Side-chain swaps in a nanobody against a Pseudomonas DUF2591 protein

Target, a DUF2591 domain-containing protein from Pseudomonas (possibly one domain of it): MSEFVEVKTQDLVGTALEWSVAKSAGWVNAKIVTHETPSKTYYEIRTPYGTRLQPSLDWSQGGPLISRCVTALNQSGTESWWAHAEGHLGTGETPLLAACRAIVASVLGDTVSVPKELMS

Starting binder, a 122-residue nanobody: QVQLVESGGGSVQPGESLRLSCQASGRDISNSAMAWYRQAPGKQRELVARITSDGRTNYGDSAWGRFTISRDNTRNTVYLQMTSLNVEDTAVYYCNGLIPEGPEPFNFRRYWGRGTQVTVSS

In silico complex, binder last:
Amino acid sequence: MSEFVEVKTQDLVGTALEWSVAKSAGWVNAKIVTHETPSKTYYEIRTPYGTRLQPSLDWSQGGPLISRCVTALNQSGTESWWAHAEGHLGTGETPLLAACRAIVASVLGDTVSVPKELMS
Amino acid sequence: QVQLVESGGGSVQPGESLRLSCQASGRDISNSAMAWYRQAPGKQRELVARITSDGRTNYGDSAWGRFTISRDNTRNTVYLQMTSLNVEDTAVYYCNGLIPEGPEPFNFRRYWGRGTQVTVSS
């Protein structure tokens, strides 16, 4: 079993955020895939069909989430965004980052239990 | 076509209990996070309780200690057990879920029921 750590939802980034979005959606088949290179071990979230999940970076994945789940999306400054999902706030430097955090906050709350390996 | 239908609302006196039910149809909600929200007249809609697919619960400030959310996936149903009701609990209670529309990644949508009225009056 993976060890879990508690992370504030608005601190989620990268693979930890992608995993948290998948968990928020009830996507029970999302997989943590480990990759090793000579210089580093890194992790990906993938579907059973091999699709890499990156809703916070890939507009083709995150755009539909905004359309379906986000109730407000606002730019408050240069590279400063905030989003609401049913009154739950997410912030970030990009609209996808803010939106994904808002969605996770709306489902999982202001903190998320995340597999330790996904925290780099 | 997903449909969420709330029931169990009604008029009660302070201190009494009610159990609300939310029946989902059109989709199996076993893998979906579900929630109850409420809206009193002149107020913004607020979270009452939420429950993850694996049964973890989280409560809004107004519900803590008095209300219990639960789910029965075999009946495709979510419940809100409300105890020690008071006048401030008067509101329309809405069931809510983030439910997949198909097999594609992130193809899910937030659905709302039409609500059930709870009235607490002396």

The site was largely helical, taking in target residues Val21 to Ala25, Leu65, Arg68, Cys69 and Ala105 to Leu108, with Trp27, Val28 and Glu86 on nearby loops. The binder approached mainly through CDR3, with further contacts from CDR1, CDR2 and the framework. Numbering is sequential along each chain and follows no antibody scheme. Every structure and outcome here came from computer prediction, with no assay behind it.

Round 1. The CDR3 swaps p.Leu98Asn and p.Phe108His reduced predicted binding relative to the starting design. Binder Leu98 had rested on target Cys69, and binder Phe108 on target Ala25, Leu65 and Cys69. The variant could not be placed reliably, so its contacts were unknown. Putting polar groups against this mostly nonpolar surface may have been costly.

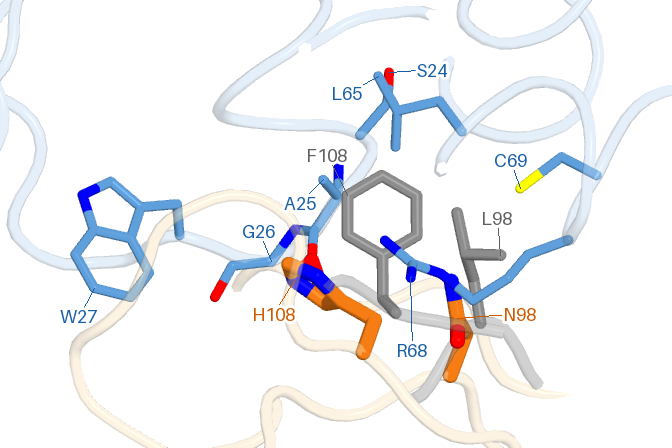
Swaps p.Leu98Asn and p.Phe108His near target Ala25, Leu65 and Cys69, with old side chains in gray, new ones in orange and target residues in blue. Dashes in these pictures mark polar contacts in a single prediction; the description keeps to bonds found in a majority of the models.

Round 2. With p.Leu98Ile and p.Glu104Leu in CDR3, predicted binding was essentially unchanged. Binder Ile98 leaned on target Val107 instead of Cys69, while position 104 only grazed target Trp27 before and after. The backbone of binder Phe108 gained a hydrogen bond to target Arg68. One aliphatic contact seemed to stand in for another, and the starting design remained the running best.

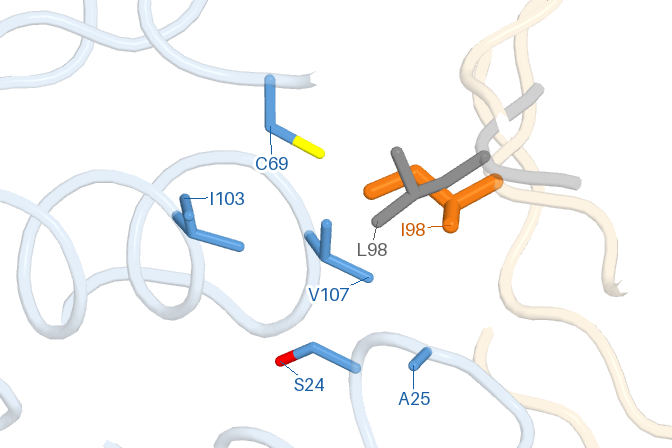
Swap p.Leu98Ile with target Cys69, Ile103 and Val107.

Round 3. A variant carrying p.Phe106Trp and p.Phe108Tyr in CDR3 underperformed in silico. Binder Phe106 had nestled among target Val21, Ala22, Leu53, Pro55, Gln61 and Leu65, its backbone hydrogen-bonded to Arg68. No dependable pose emerged. The larger indole may have fitted that pocket poorly, or the tyrosine hydroxyl may have been unwelcome near target Ala25 and Leu65.

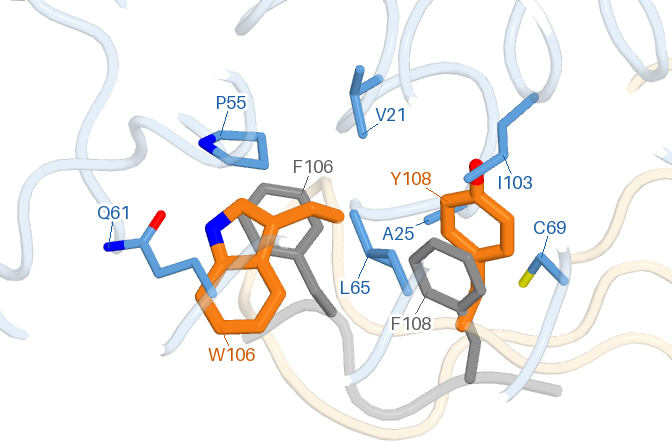
Swaps p.Phe106Trp and p.Phe108Tyr, laid onto the earlier design's pose, with target Val21, Ala25, Pro55 and Leu65.

Round 4. Combining p.Asn31Ile in CDR1 with p.Asn107Tyr in CDR3 gave what was expected to be a weaker binder. Binder Asn31 had lain against target Val28, and binder Asn107 had hydrogen-bonded to target Arg68. The new arrangement was uncertain. Losing a compact polar partner for the arginine was one possible cause, but the swaps were not separated.

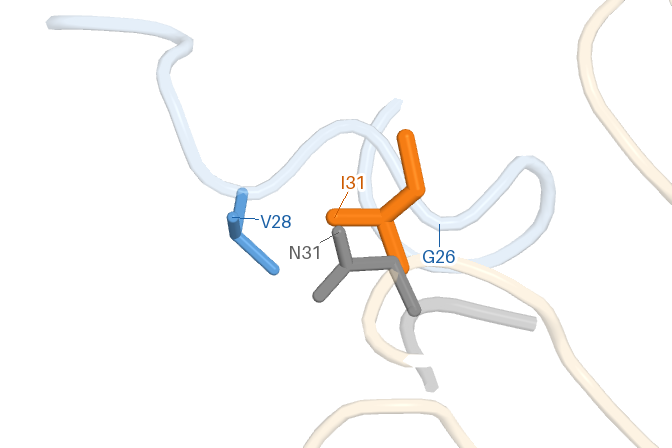
Swap p.Asn31Ile with target Gly26 and Val28.

Round 5. Predicted binding fell with p.Thr52Ile in CDR2 and p.Phe106Ala in CDR3. Binder Thr52 had only brushed target Val107 and Leu108, whereas binder Phe106 had occupied the pocket by target Pro55 and Leu65. The model settled on no trustworthy placement. A methyl group cannot fill the space of a phenyl ring, which made the alanine the likelier cause.

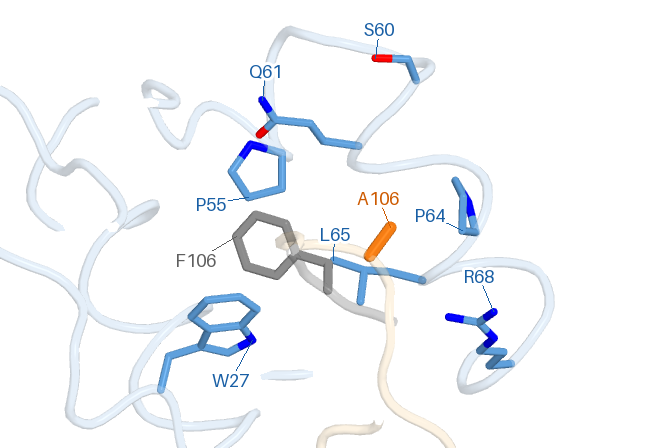
Swap p.Phe106Ala with target Pro55, Gln61, Leu65 and Arg68.

Round 6. The CDR3 pair p.Pro100Gln and p.Arg110Gln was expected to bind more weakly. Binder Pro100 had scarcely reached target Ala25, while binder Arg110 had lain along target Glu86 and hydrogen-bonded to target Ser106. With the pose unresolved, explanations stayed tentative: removing proline may have loosened the loop, and glutamine may have covered less surface than arginine.

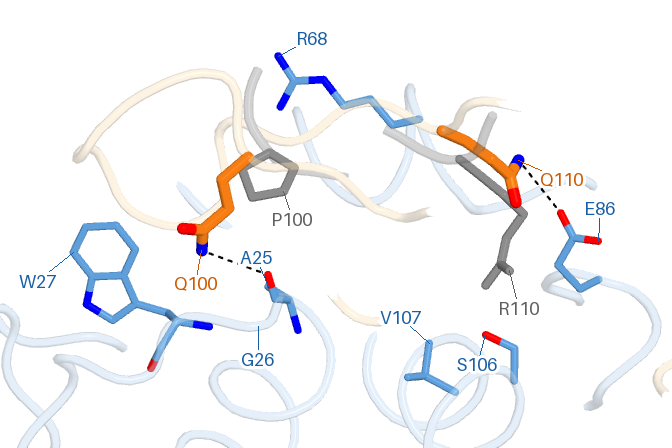
Swaps p.Pro100Gln and p.Arg110Gln with target Ala25, Glu86 and Ser106.

Round 7. Introducing p.Pro103Asp and p.Phe108Val into CDR3 greatly improved predicted binding. Binder Pro103 had hardly met target Trp27, but Asp103 formed a backbone hydrogen bond with it. Binder Val108 kept only target Ala25 from the phenylalanine's contacts. Binder Arg45 also lost its salt bridge to target Glu86, and binder Phe106 left target Gln61. These contacts did not explain so large a gain, though the loop may have seated more easily. Both swaps were carried into the new running best.

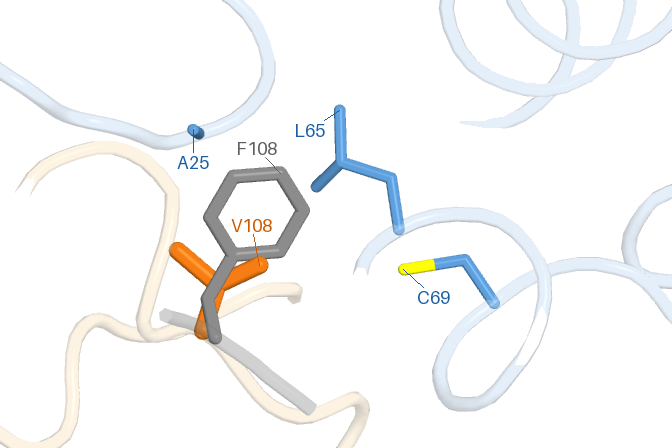
Swap p.Phe108Val with target Ala25, Leu65 and Cys69.

Round 8. Adding p.Leu98Phe and p.Val108Met in CDR3 sharply reduced predicted binding. Binder Phe98 spread beyond the leucine's partners, target Cys69 and Val107, to Ser24, Ala25 and Ile103. Binder Met108 kept target Ala25, added Leu65 and made a backbone hydrogen bond to Arg68. However, binder Phe106 gained target Gln61 while losing Val21 and Ala22, and binder Arg110 lost a salt bridge to target Glu86. The added bulk perhaps pushed the loop out of its seat.

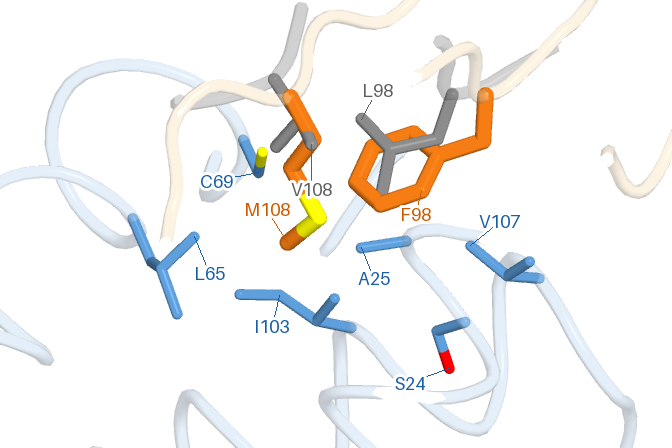
Swaps p.Leu98Phe and p.Val108Met with target Ala25, Leu65, Cys69 and Val107.

Round 9. With p.Asn107Asp and p.Arg110Phe in CDR3, the variant outperformed the running best in silico. Binder Asp107 turned the hydrogen bond with target Arg68 into a salt bridge. Binder Phe110 gave up the arginine's polar links to target Glu86 and Ser106 and lay across Cys69, Glu86 and Val107. Binder Arg50 and Trp112 gained hydrogen bonds to target Ser106 and Glu86, respectively, while binder Leu98 left target Cys69 and binder Asp103 lost its bond to target Trp27. Charge pairing and nonpolar burial could both have helped, and both swaps were kept.

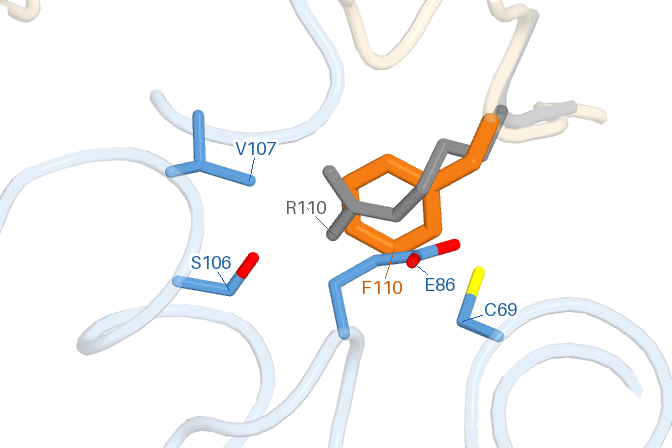
Swap p.Arg110Phe with target Cys69, Glu86, Ser106 and Val107.

Round 10. The CDR3 swaps p.Asp107Leu and p.Phe110Arg produced what was expected to be a much weaker binder. Binder Leu107, unable to form a salt bridge, only skimmed target Arg68. Binder Arg110 recovered its links to target Glu86 and Ser106 but lacked the ring's contacts with Cys69 and Val107. The hydrogen bonds newly made by binder Arg50 and Trp112 disappeared, as did a salt bridge from binder Asp54 to target Lys23. The restored ion pair apparently could not offset these losses.

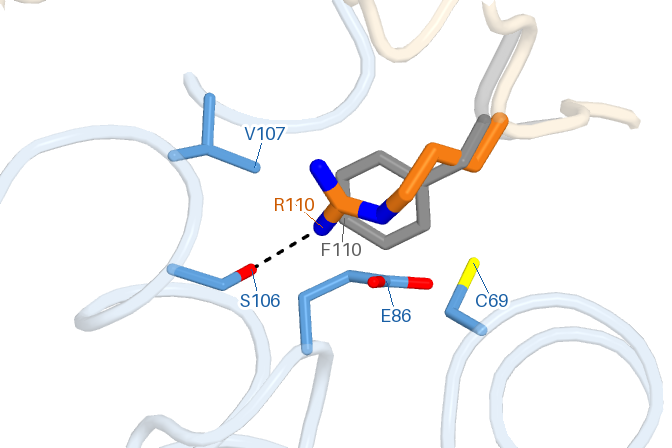
Swap p.Phe110Arg with target Cys69, Glu86, Ser106 and Val107.

Round 11. Predicted binding was reduced by p.Ala33Tyr in CDR1 together with p.Arg56Asp in CDR2. Binder Tyr33 pressed on target Val107, which the alanine had only just reached. Binder Arg56 had paired with target Glu6 and rested on Ser113, but Asp56 found no lasting partner. Despite new contacts from binder Thr52, Ser53 and Pro105, binder Arg50 lost its hydrogen bonds to target His88 and the backbone of Ala105 and Ser106. Charge reversal near the glutamate or crowding by the tyrosine could have been responsible.

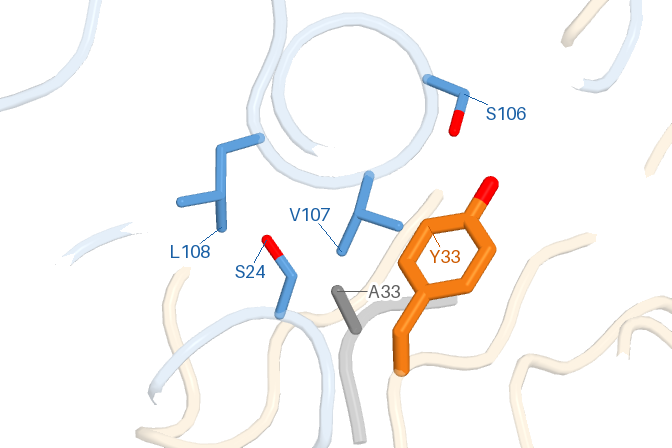
Swap p.Ala33Tyr with target Ser106, Val107 and Leu108.

Round 12. The design with p.Asp54Asn in CDR2 and p.Phe110Trp in CDR3 underperformed by a wide margin in silico. Neutral binder Asn54 lost the salt bridge to target Lys23. Binder Trp110 retained the phenylalanine's partners, added target Ser106 and hydrogen-bonded to the backbone of Cys69. Binder Arg56 gained hydrogen bonds to target Thr111. The contacts did not readily account for the size of the drop, although the lost charge or a strained indole may have contributed.

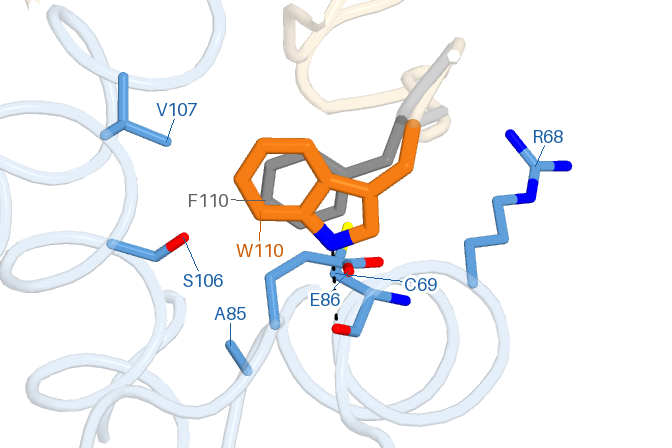
Swap p.Phe110Trp with target Cys69, Glu86, Ser106 and Val107.

Round 13. Together, p.Leu98Trp and p.Phe106Val in CDR3 lowered predicted binding steeply. Binder Leu98 had sat on target Val107, and binder Phe106 among target Val21, Ala22, Ala25, Leu53, Pro55 and Leu65. No credible docking was obtained. Tryptophan may have crowded the first spot while valine underfilled the second.

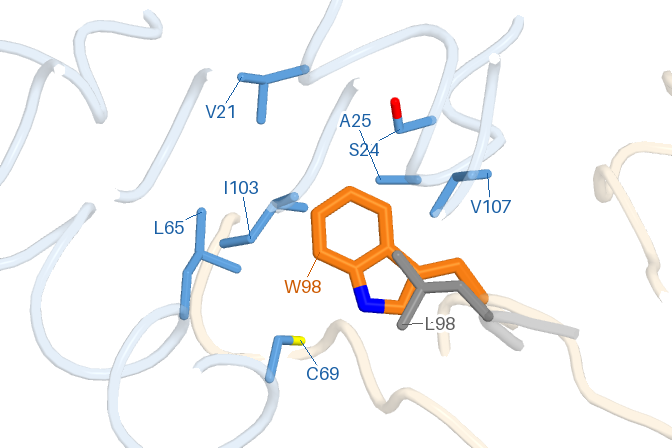
Swap p.Leu98Trp with target Ala25, Cys69, Ile103 and Val107.

Round 14. A weaker binder was expected from p.Asn31Gly in CDR1 and p.Asp107Tyr in CDR3. Binder Gly31 kept only a faint touch on target Val28 and Gly26. Binder Tyr107 lay against target Arg68 without the aspartate's salt bridge. Binder Phe106 gained target Trp27 but lost Leu65, binder Pro105 left target Leu53, and binder Asp54 parted from target Lys23. As in rounds 4 and 10, a bulky neutral residue seemed a poor partner for Arg68.

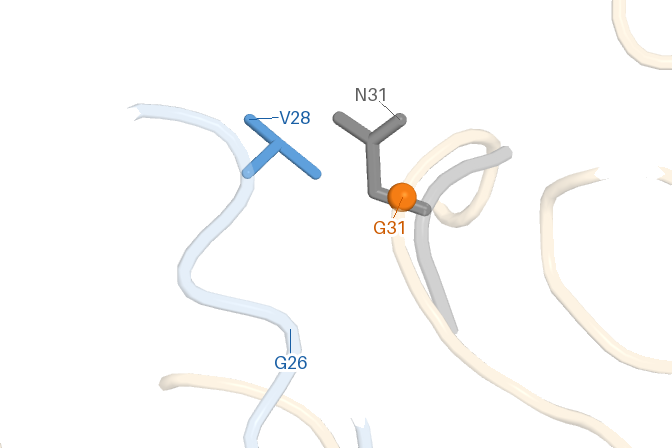
Swap p.Asn31Gly with target Gly26 and Val28.

Round 15. Predicted binding improved with p.Ser32Tyr in CDR1 and p.Ser53Tyr in CDR2. Neither serine had held a stable contact, whereas binder Tyr32 covered target Gly26 and binder Tyr53 reached target Lys23 and Val28. Binder Pro105 gained a backbone hydrogen bond to target Trp27. The added surface apparently outweighed the loss of polar links from binder Arg50, Asp54 and Trp112 to target His88, Lys23 and Glu86, respectively. Both swaps were kept.

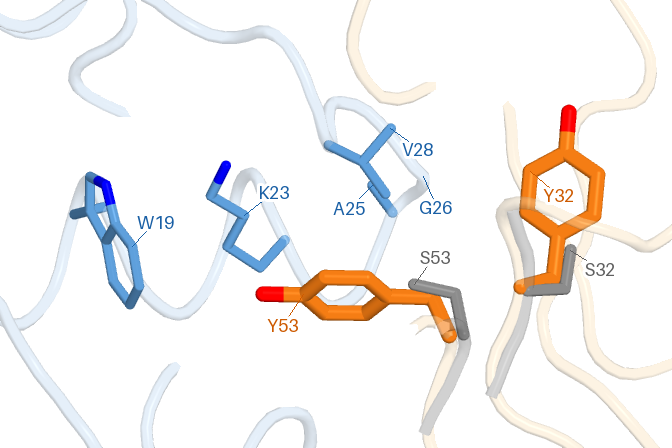
Swaps p.Ser32Tyr and p.Ser53Tyr with target Lys23, Gly26 and Val28.

The round 15 design was the best overall, carrying p.Ser32Tyr, p.Ser53Tyr, p.Pro103Asp, p.Asn107Asp, p.Phe108Val and p.Arg110Phe. Its interface was modelled with confidence, and it was expected to be a far stronger binder than the starting design.

Final binder: QVQLVESGGGSVQPGESLRLSCQASGRDISNYAMAWYRQAPGKQRELVARITYDGRTNYGDSAWGRFTISRDNTRNTVYLQMTSLNVEDTAVYYCNGLIPEGDEPFDVRFYWGRGTQVTVSS

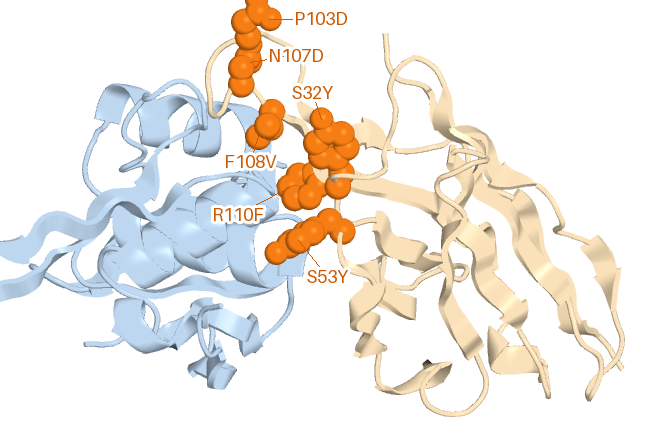
The whole final complex, with the target in pale blue, the binder in pale orange and side chains that differ from the start as orange spheres.

Because swaps came in pairs, the preferences of single positions remained inferences. In the binder's CDR3, the predictions favored Phe106 in the pocket formed by target Val21, Ala22, Leu53, Pro55 and Leu65, and Phe110 across target Cys69, Glu86 and Val107. They favored modest aliphatic side chains at binder positions 98 and 108, and an acid at 107 facing target Arg68, which binder Glu101 also paired with in the final model. Outside CDR3, they favored binder Tyr32 and Tyr53 over the target surface from Lys23 to Val28, with binder Arg50 bonded to the backbone of target Ala105 and Ser106, and binder Arg56 paired with target Glu6.

The predictions argued against resizing binder Phe106, placing large aromatics at binder position 98 or tryptophan at 110, and offering target Arg68 a bulky neutral partner at binder position 107. Filling unused surface at the rim was favored, while enlarging CDR3 side chains that already fitted was not, even when it added contacts.